# Mutating a minibinder against a Flavobacterium nucleotidyltransferase

The target is a nucleotidyltransferase family protein from Flavobacterium sp., possibly a single domain of it.

Target sequence: MIFDNKKIKENLIALCIKHNVKFLFAFGSVIRDDFDENNSDIDLIVDINIENPIEKGEHLMQFWSELEQLFHKKVDLLSSNSIKNPILKQEIENSKKLIYAA

Starting minibinder: KPVSFSTIRAAFRLMLRLYRRIPGSERGRKLLRAFYEFLEEFEENEDIDDEDFQEDFQEFFDENFPEFRDEVREAFARR

All structures and mutational effects described here were predicted by computer, and none was measured.

## 1. L16H and E40D

With L16H and E40D in the binder, predicted affinity increased. Leu16, in the first helix, had rested against the target's Met61 and Trp64. His16 kept that packing and added a hydrogen bond to target Ser65, suggesting that a polar ring suited this partly polar site. Neither Glu40 nor Asp40 made a steady contact in this comparison. Both mutations entered the baseline, the best design so far.

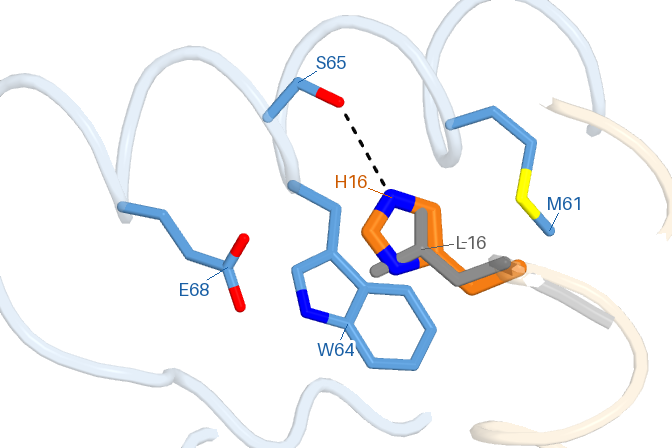
L16H beside target Met61, Trp64, Ser65 and Glu68, with the old side chain gray, the new one orange and target residues blue. In every panel, a dashed line is a polar contact in that particular model; the text goes by what most predictions agree on, which may be fewer bonds.

## 2. S4N and H16L

Combining S4N with the reversion H16L was predicted to be deleterious. The mutant could not be placed confidently on the target, so its contacts were unknown. Leucine cannot make the hydrogen bond to target Ser65, a plausible cost, but Asn4 may also have mattered, although the loop serine it replaced had only grazed target Leu88. The baseline stayed.

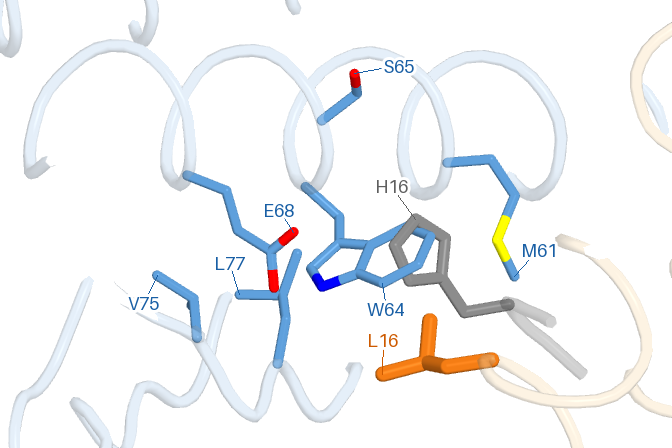
H16L near target Met61, Trp64, Ser65 and Glu68.

## 3. M15D and L32Y

M15D and L32Y caused a large drop in predicted affinity. No reliable binding pose emerged. Leu32, in the second helix, had fitted against target Gly57, Glu58 and Met61, where a tyrosine may have been too bulky. Asp15 put a charge where methionine had brushed target Met61, and aspartate also tends to weaken helices. Either could have been responsible, and both were discarded.

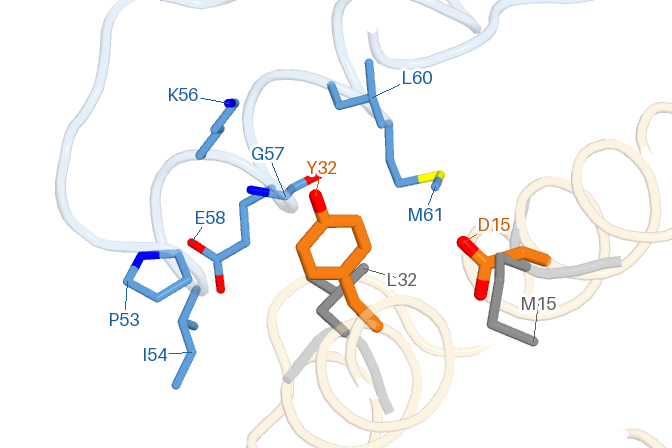
L32Y and M15D with target Ile54, Gly57, Glu58 and Met61.

## 4. R13Q and R33W

The R13Q and R33W mutant was predicted to be neutral. Arg13 had formed salt bridges with target Asp41 and Asp76, whereas Gln13 hydrogen-bonded to Asp76, perhaps an adequate substitute. Trp33 leaned on target Ile54 just as Arg33 had, reaching no new partner despite its large ring. Neither was kept.

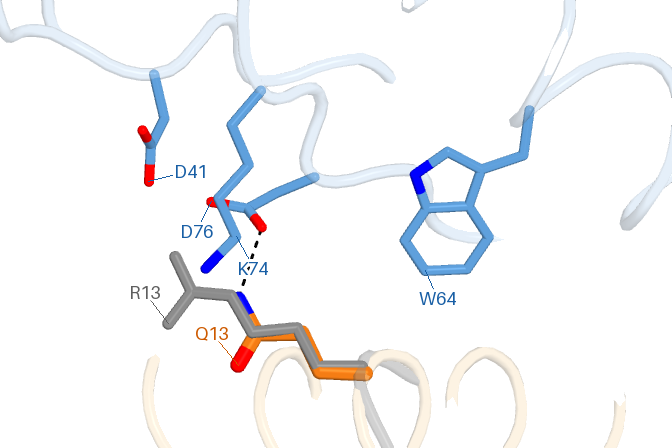
R13Q among target Asp41, Trp64, Lys74 and Asp76.

## 5. R9F and E46K

Predicted affinity hardly moved with R9F and E46K. Phe9 gave up the arginine's salt bridges to target Asp43 and Asp76 but packed against Phe27, Asp76, Leu77 and Leu78, so nonpolar contact may have offset the lost charge pairing. Lys46 lost the loop's contact with target Pro86, and binder Arg13 came near the like charge of target Lys74. The baseline was unchanged.

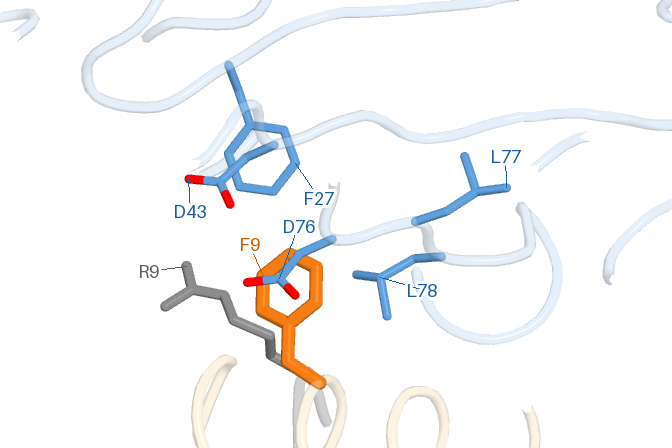
R9F against target Phe27, Asp43, Asp76, Leu77 and Leu78.

## 6. M15G and F42Y

The modelled interface deteriorated with M15G and F42Y. The contacts did not explain this: position 15 still skimmed target Met61, position 42 had no steady partner, and binder Arg9 even gained packing on target Leu78. Glycine's flexibility may have destabilized the first helix. The pair was dropped.

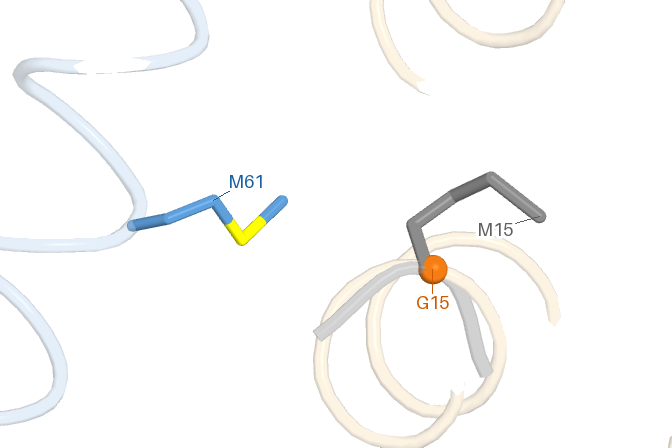
M15G next to target Met61.

## 7. F42P and E46A

F42P with E46A left predicted affinity about the same. Position 42 again made no steady contact, and Ala46 let go of target Pro86. Near the binder's N-terminus, Val3 gained a backbone hydrogen bond to target Asn85 while Pro2 left Ile87. Proline usually disrupts helices, but was perhaps tolerated because it lay near the end of one. Neither mutation was retained.

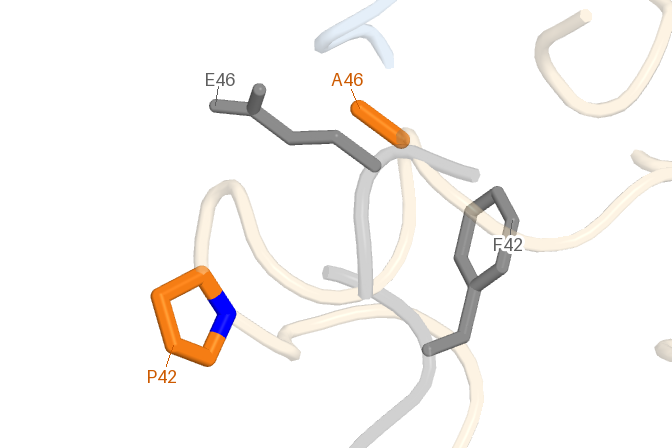
F42P and E46A, with the old binder superimposed on the new pose and no target residue near enough to draw.

## 8. L32I and E43Y

Together, L32I and E43Y were predicted to be neutral. Ile32 still met target Gly57 and Glu58 but no longer reached Met61. Tyr43, at the end of the second helix, exchanged the glutamate's salt bridge with target Lys84 for packing on Ser82 and Lys84, and binder Arg29 gained packing on target Glu58. Gains and losses may have cancelled, and the baseline stood.

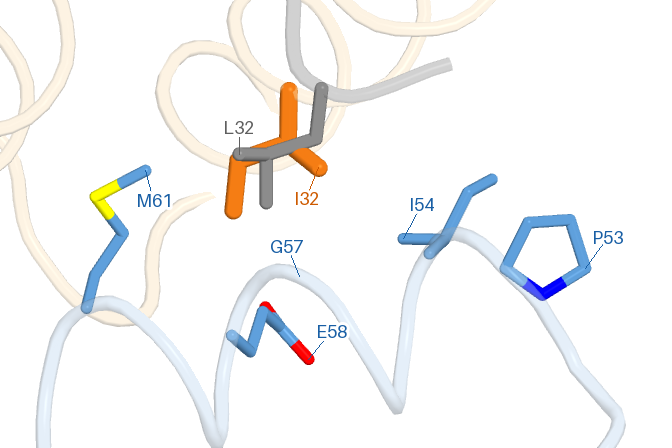
L32I facing target Ile54, Gly57, Glu58 and Met61.

## 9. Y36F and E44S

Y36F and E44S improved the modelled interface. Phe36 lay against target Gly57 as Tyr36 had, and loop position 44 had no steady partner before or after, so the contacts gave no clear reason. Glycine leaves room for a ring to lie close, and removing the hydroxyl may have avoided burying an unpaired polar group. Both mutations were carried forward.

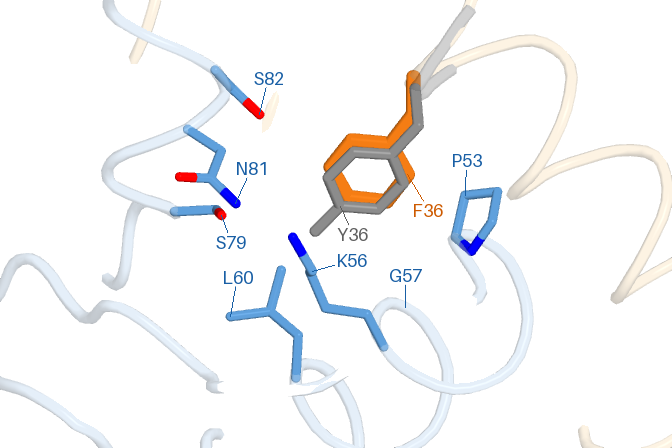
Y36F near target Gly57, Leu60, Ser79 and Ser82.

## 10. I8L and R9K

Predicted affinity rose with I8L and R9K, both in the first helix. Leu8 touched the target only lightly, like Ile8, with Ser82 replacing Ile83 among its neighbors. Lys9 kept the salt bridge to target Asp43 and lost the one to Asp76, but packed on both Asp76 and Leu78. Its slimmer chain may have suited this border between acidic and nonpolar surface, while leucine is also a better helix former than isoleucine. The pair joined the baseline.

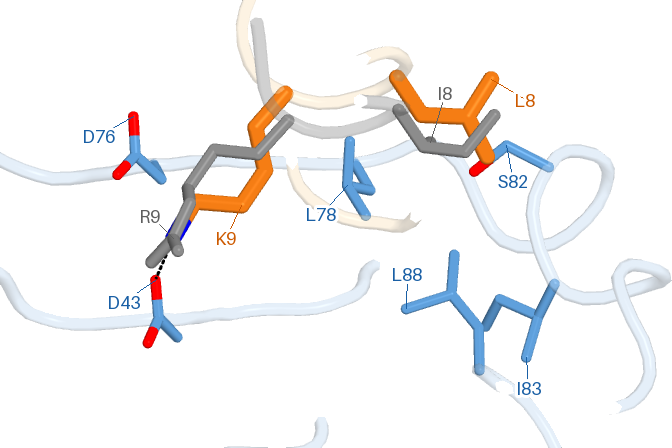
R9K and I8L with target Asp43, Asp76, Leu78, Ser82, Ile83 and Leu88.

## 11. P2G and S25T

P2G and S25T made little difference to predicted affinity. Pro2 had packed on target Asn85 and Ile87, while Gly2 merely brushed Asn85, and binder Phe5 slipped off target Phe27. Loop position 25 had no steady contact in either form. The proline's packing therefore seemed dispensable, but this mutant was not adopted.

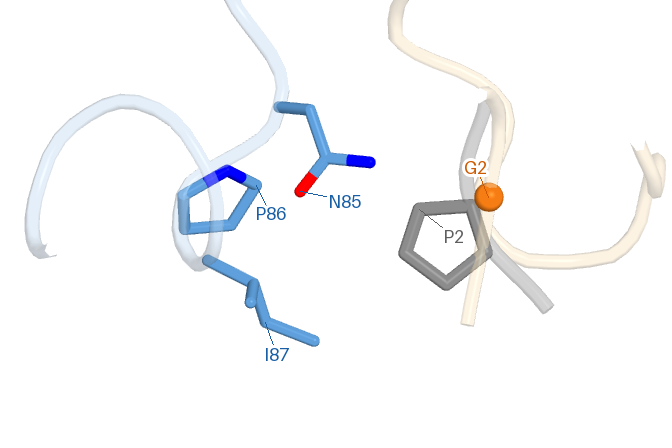
P2G beside target Asn85, Pro86 and Ile87.

## 12. L8M and E43Q

A mutant carrying L8M and E43Q was predicted to be neutral. Met8 added target Ile83 to the light contacts made by Leu8. Glu43 had hydrogen-bonded to the backbone of target Lys84, and Gln43 bonded to the backbone of both Ser82 and Lys84, suggesting that an uncharged amide could serve here too. The baseline remained.

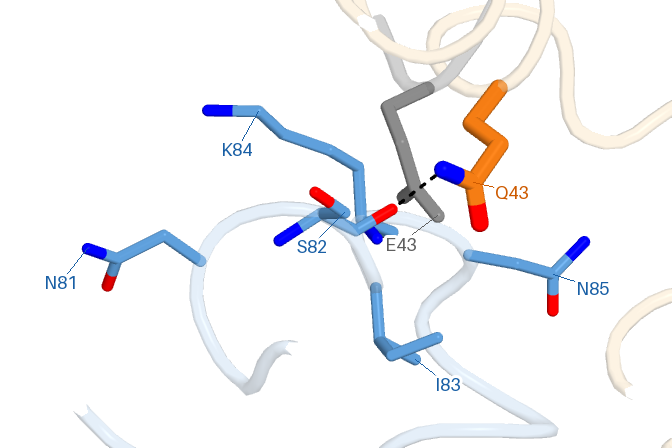
E43Q along the target stretch from Asn81 to Asn85.

## 13. R13M and R29H

R13M and R29H lowered predicted affinity. Met13 packed on target Trp64 and Lys74 and escaped the arginine's repulsion from Lys74, but it left Asp76 without the polar partner that arginine or glutamine had supplied. His29, in the second helix, stayed on target Ile54 and swapped packing on Glu58 for a hydrogen bond. Either change could have been costly, and neither was kept.

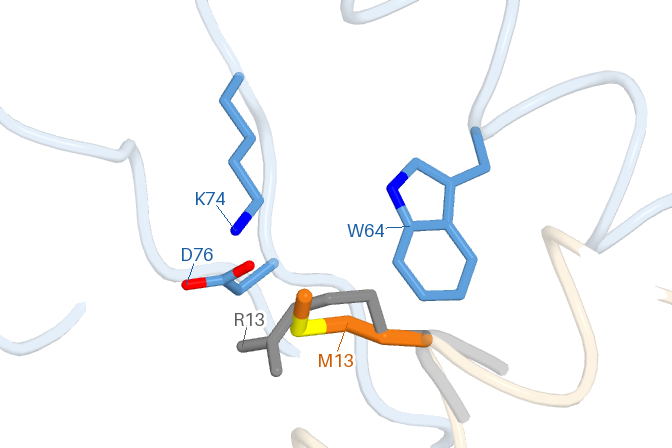
R13M between target Trp64, Lys74 and Asp76.

## 14. F12L and R29K

The modelled interface worsened with F12L and R29K. Phe12, in the first helix, had spanned target Leu60, Trp64, Leu78, Ser79 and Ser82; Leu12 reached only Trp64 and Leu78. Lys29 held target Ile54 but lost Glu58. Binder Phe5 also shifted from target Phe27 to Glu91, while Lys9 and Phe36 lost their packing on target Leu78 and Gly57, respectively. An underfilled site at position 12 was a plausible cause, though not separable from R29K. Both were rejected.

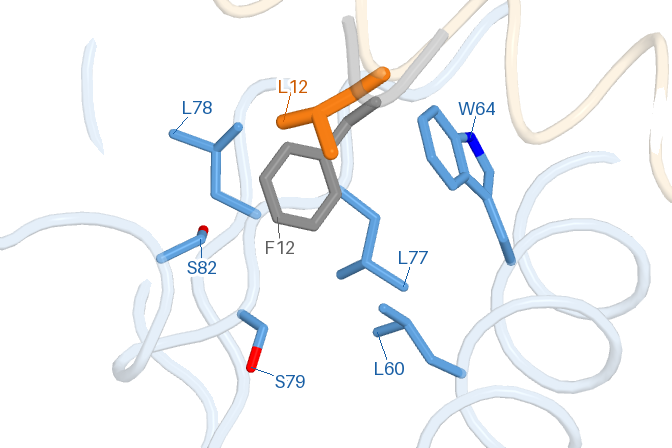
F12L at the patch formed by target Leu60, Trp64, Leu77, Leu78, Ser79 and Ser82.

## 15. P2G and F5L

Pairing P2G with F5L was predicted to be beneficial. Gly2 again kept only a faint contact with target Asn85. Leu5, early in the first helix, retained target Phe27 and Leu88 and traded Leu78 for Ile92, while binder Leu8 settled onto target Ile83. Since P2G had been neutral alongside S25T, F5L was the likelier source of the gain, perhaps because a smaller side chain nested better in this hydrophobic patch. Both entered the baseline.

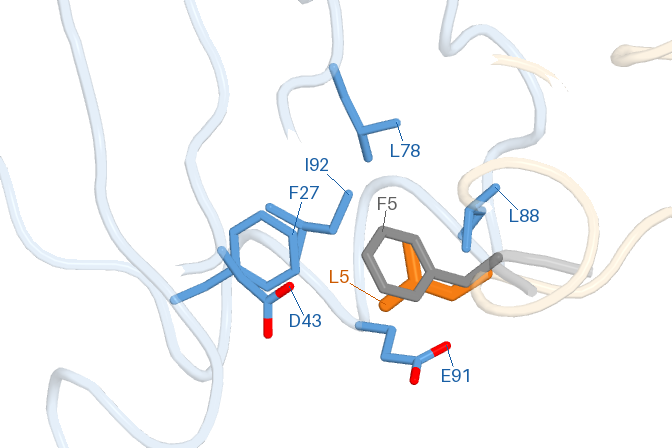
F5L among target Phe27, Leu78, Leu88 and Ile92.

## 16. E43L and E71D

Predicted affinity decreased with E43L and E71D. In the baseline, Glu43 hydrogen-bonded to the backbone of target Lys84 and Asn85, whereas Leu43 could only pack on Ser82 and Lys84. Binder Leu5 and Leu8 lost target Ile92 and Ile83, respectively, although Phe36 gained Leu60. Position 71, in the fourth helix, made no steady contact. This loop may prefer a side chain with a polar tip, which the tolerated tyrosine and glutamine both had. The mutant was set aside.

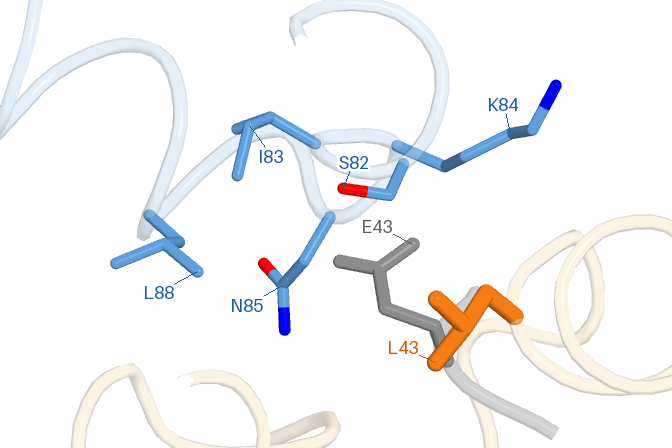
E43L against target Ser82, Ile83, Lys84, Asn85 and Leu88.

## 17. E37L and F38E

E37L and F38E were predicted to be deleterious. Neither position, both in the second helix, contacted the target steadily before or after. Binder Arg29 lost its salt bridge to target Glu58, while Leu8 gained packing on target Leu78. The effect was probably indirect, perhaps because a charge at position 38 disturbed the binder's own packing. The baseline was retained.

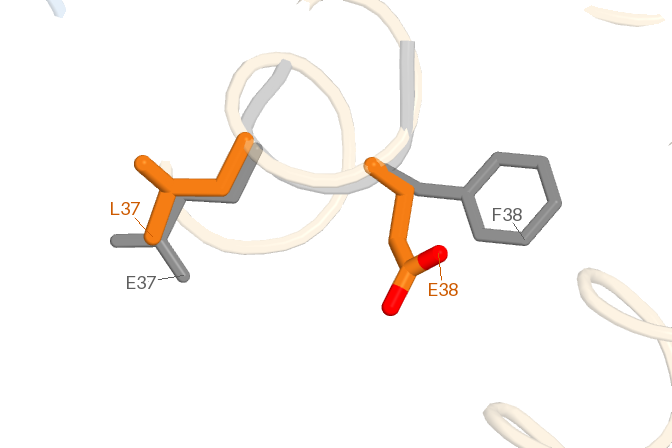
E37L and F38E, with no target residue close enough to be shown.

## What the predictions favor for this target

The best design was mutant 15, which carried P2G, F5L, I8L, R9K, L16H, Y36F, E40D and E44S. Its interface was modelled with confidence, and its predicted affinity was far higher than that of the starting binder.

Final minibinder: KGVSLSTLKAAFRLMHRLYRRIPGSERGRKLLRAFFEFLDEFESNEDIDDEDFQEDFQEFFDENFPEFRDEVREAFARR

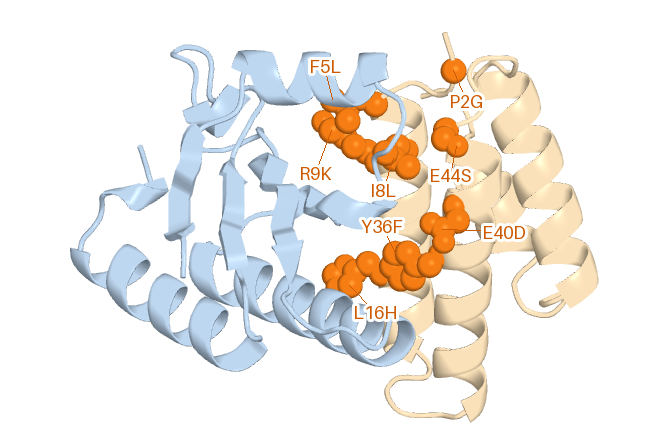
The final complex, with the target pale blue, the binder pale orange and side chains that differ from the start as orange spheres.

Because mutations came in pairs, preferences at single positions are inferences. In the binder's first helix, the predictions favor leucines at 5 and 8 against target Phe27, Ile83, Leu88 and Ile92, and a large aromatic at 12 across Leu60, Trp64 and Leu78. Histidine at 16 combines packing on target Met61 and Trp64 with a hydrogen bond to Ser65. Lysine at 9 and a polar residue at 13 suit target Asp43 and Asp76, and in the final model binder Arg20 also paired with target Glu68.

In the second helix, they favor arginine at 29 against target Ile54 and Glu58, a medium aliphatic side chain at 32, and phenylalanine at 36 over target Gly57. Position 43 appears to want a polar tip for the loop around target Lys84, which also formed a salt bridge with binder Asp40 in the final model.

Changes to avoid, each seen in a pair with lower predicted affinity, include a smaller residue at 12, leucine at 16 or 43, methionine at 13, replacement of Arg29, and tyrosine at 32. Aspartate or glycine at 15 and glutamate at 38 also look risky despite little or no target contact, possibly because they weaken the binder's own fold.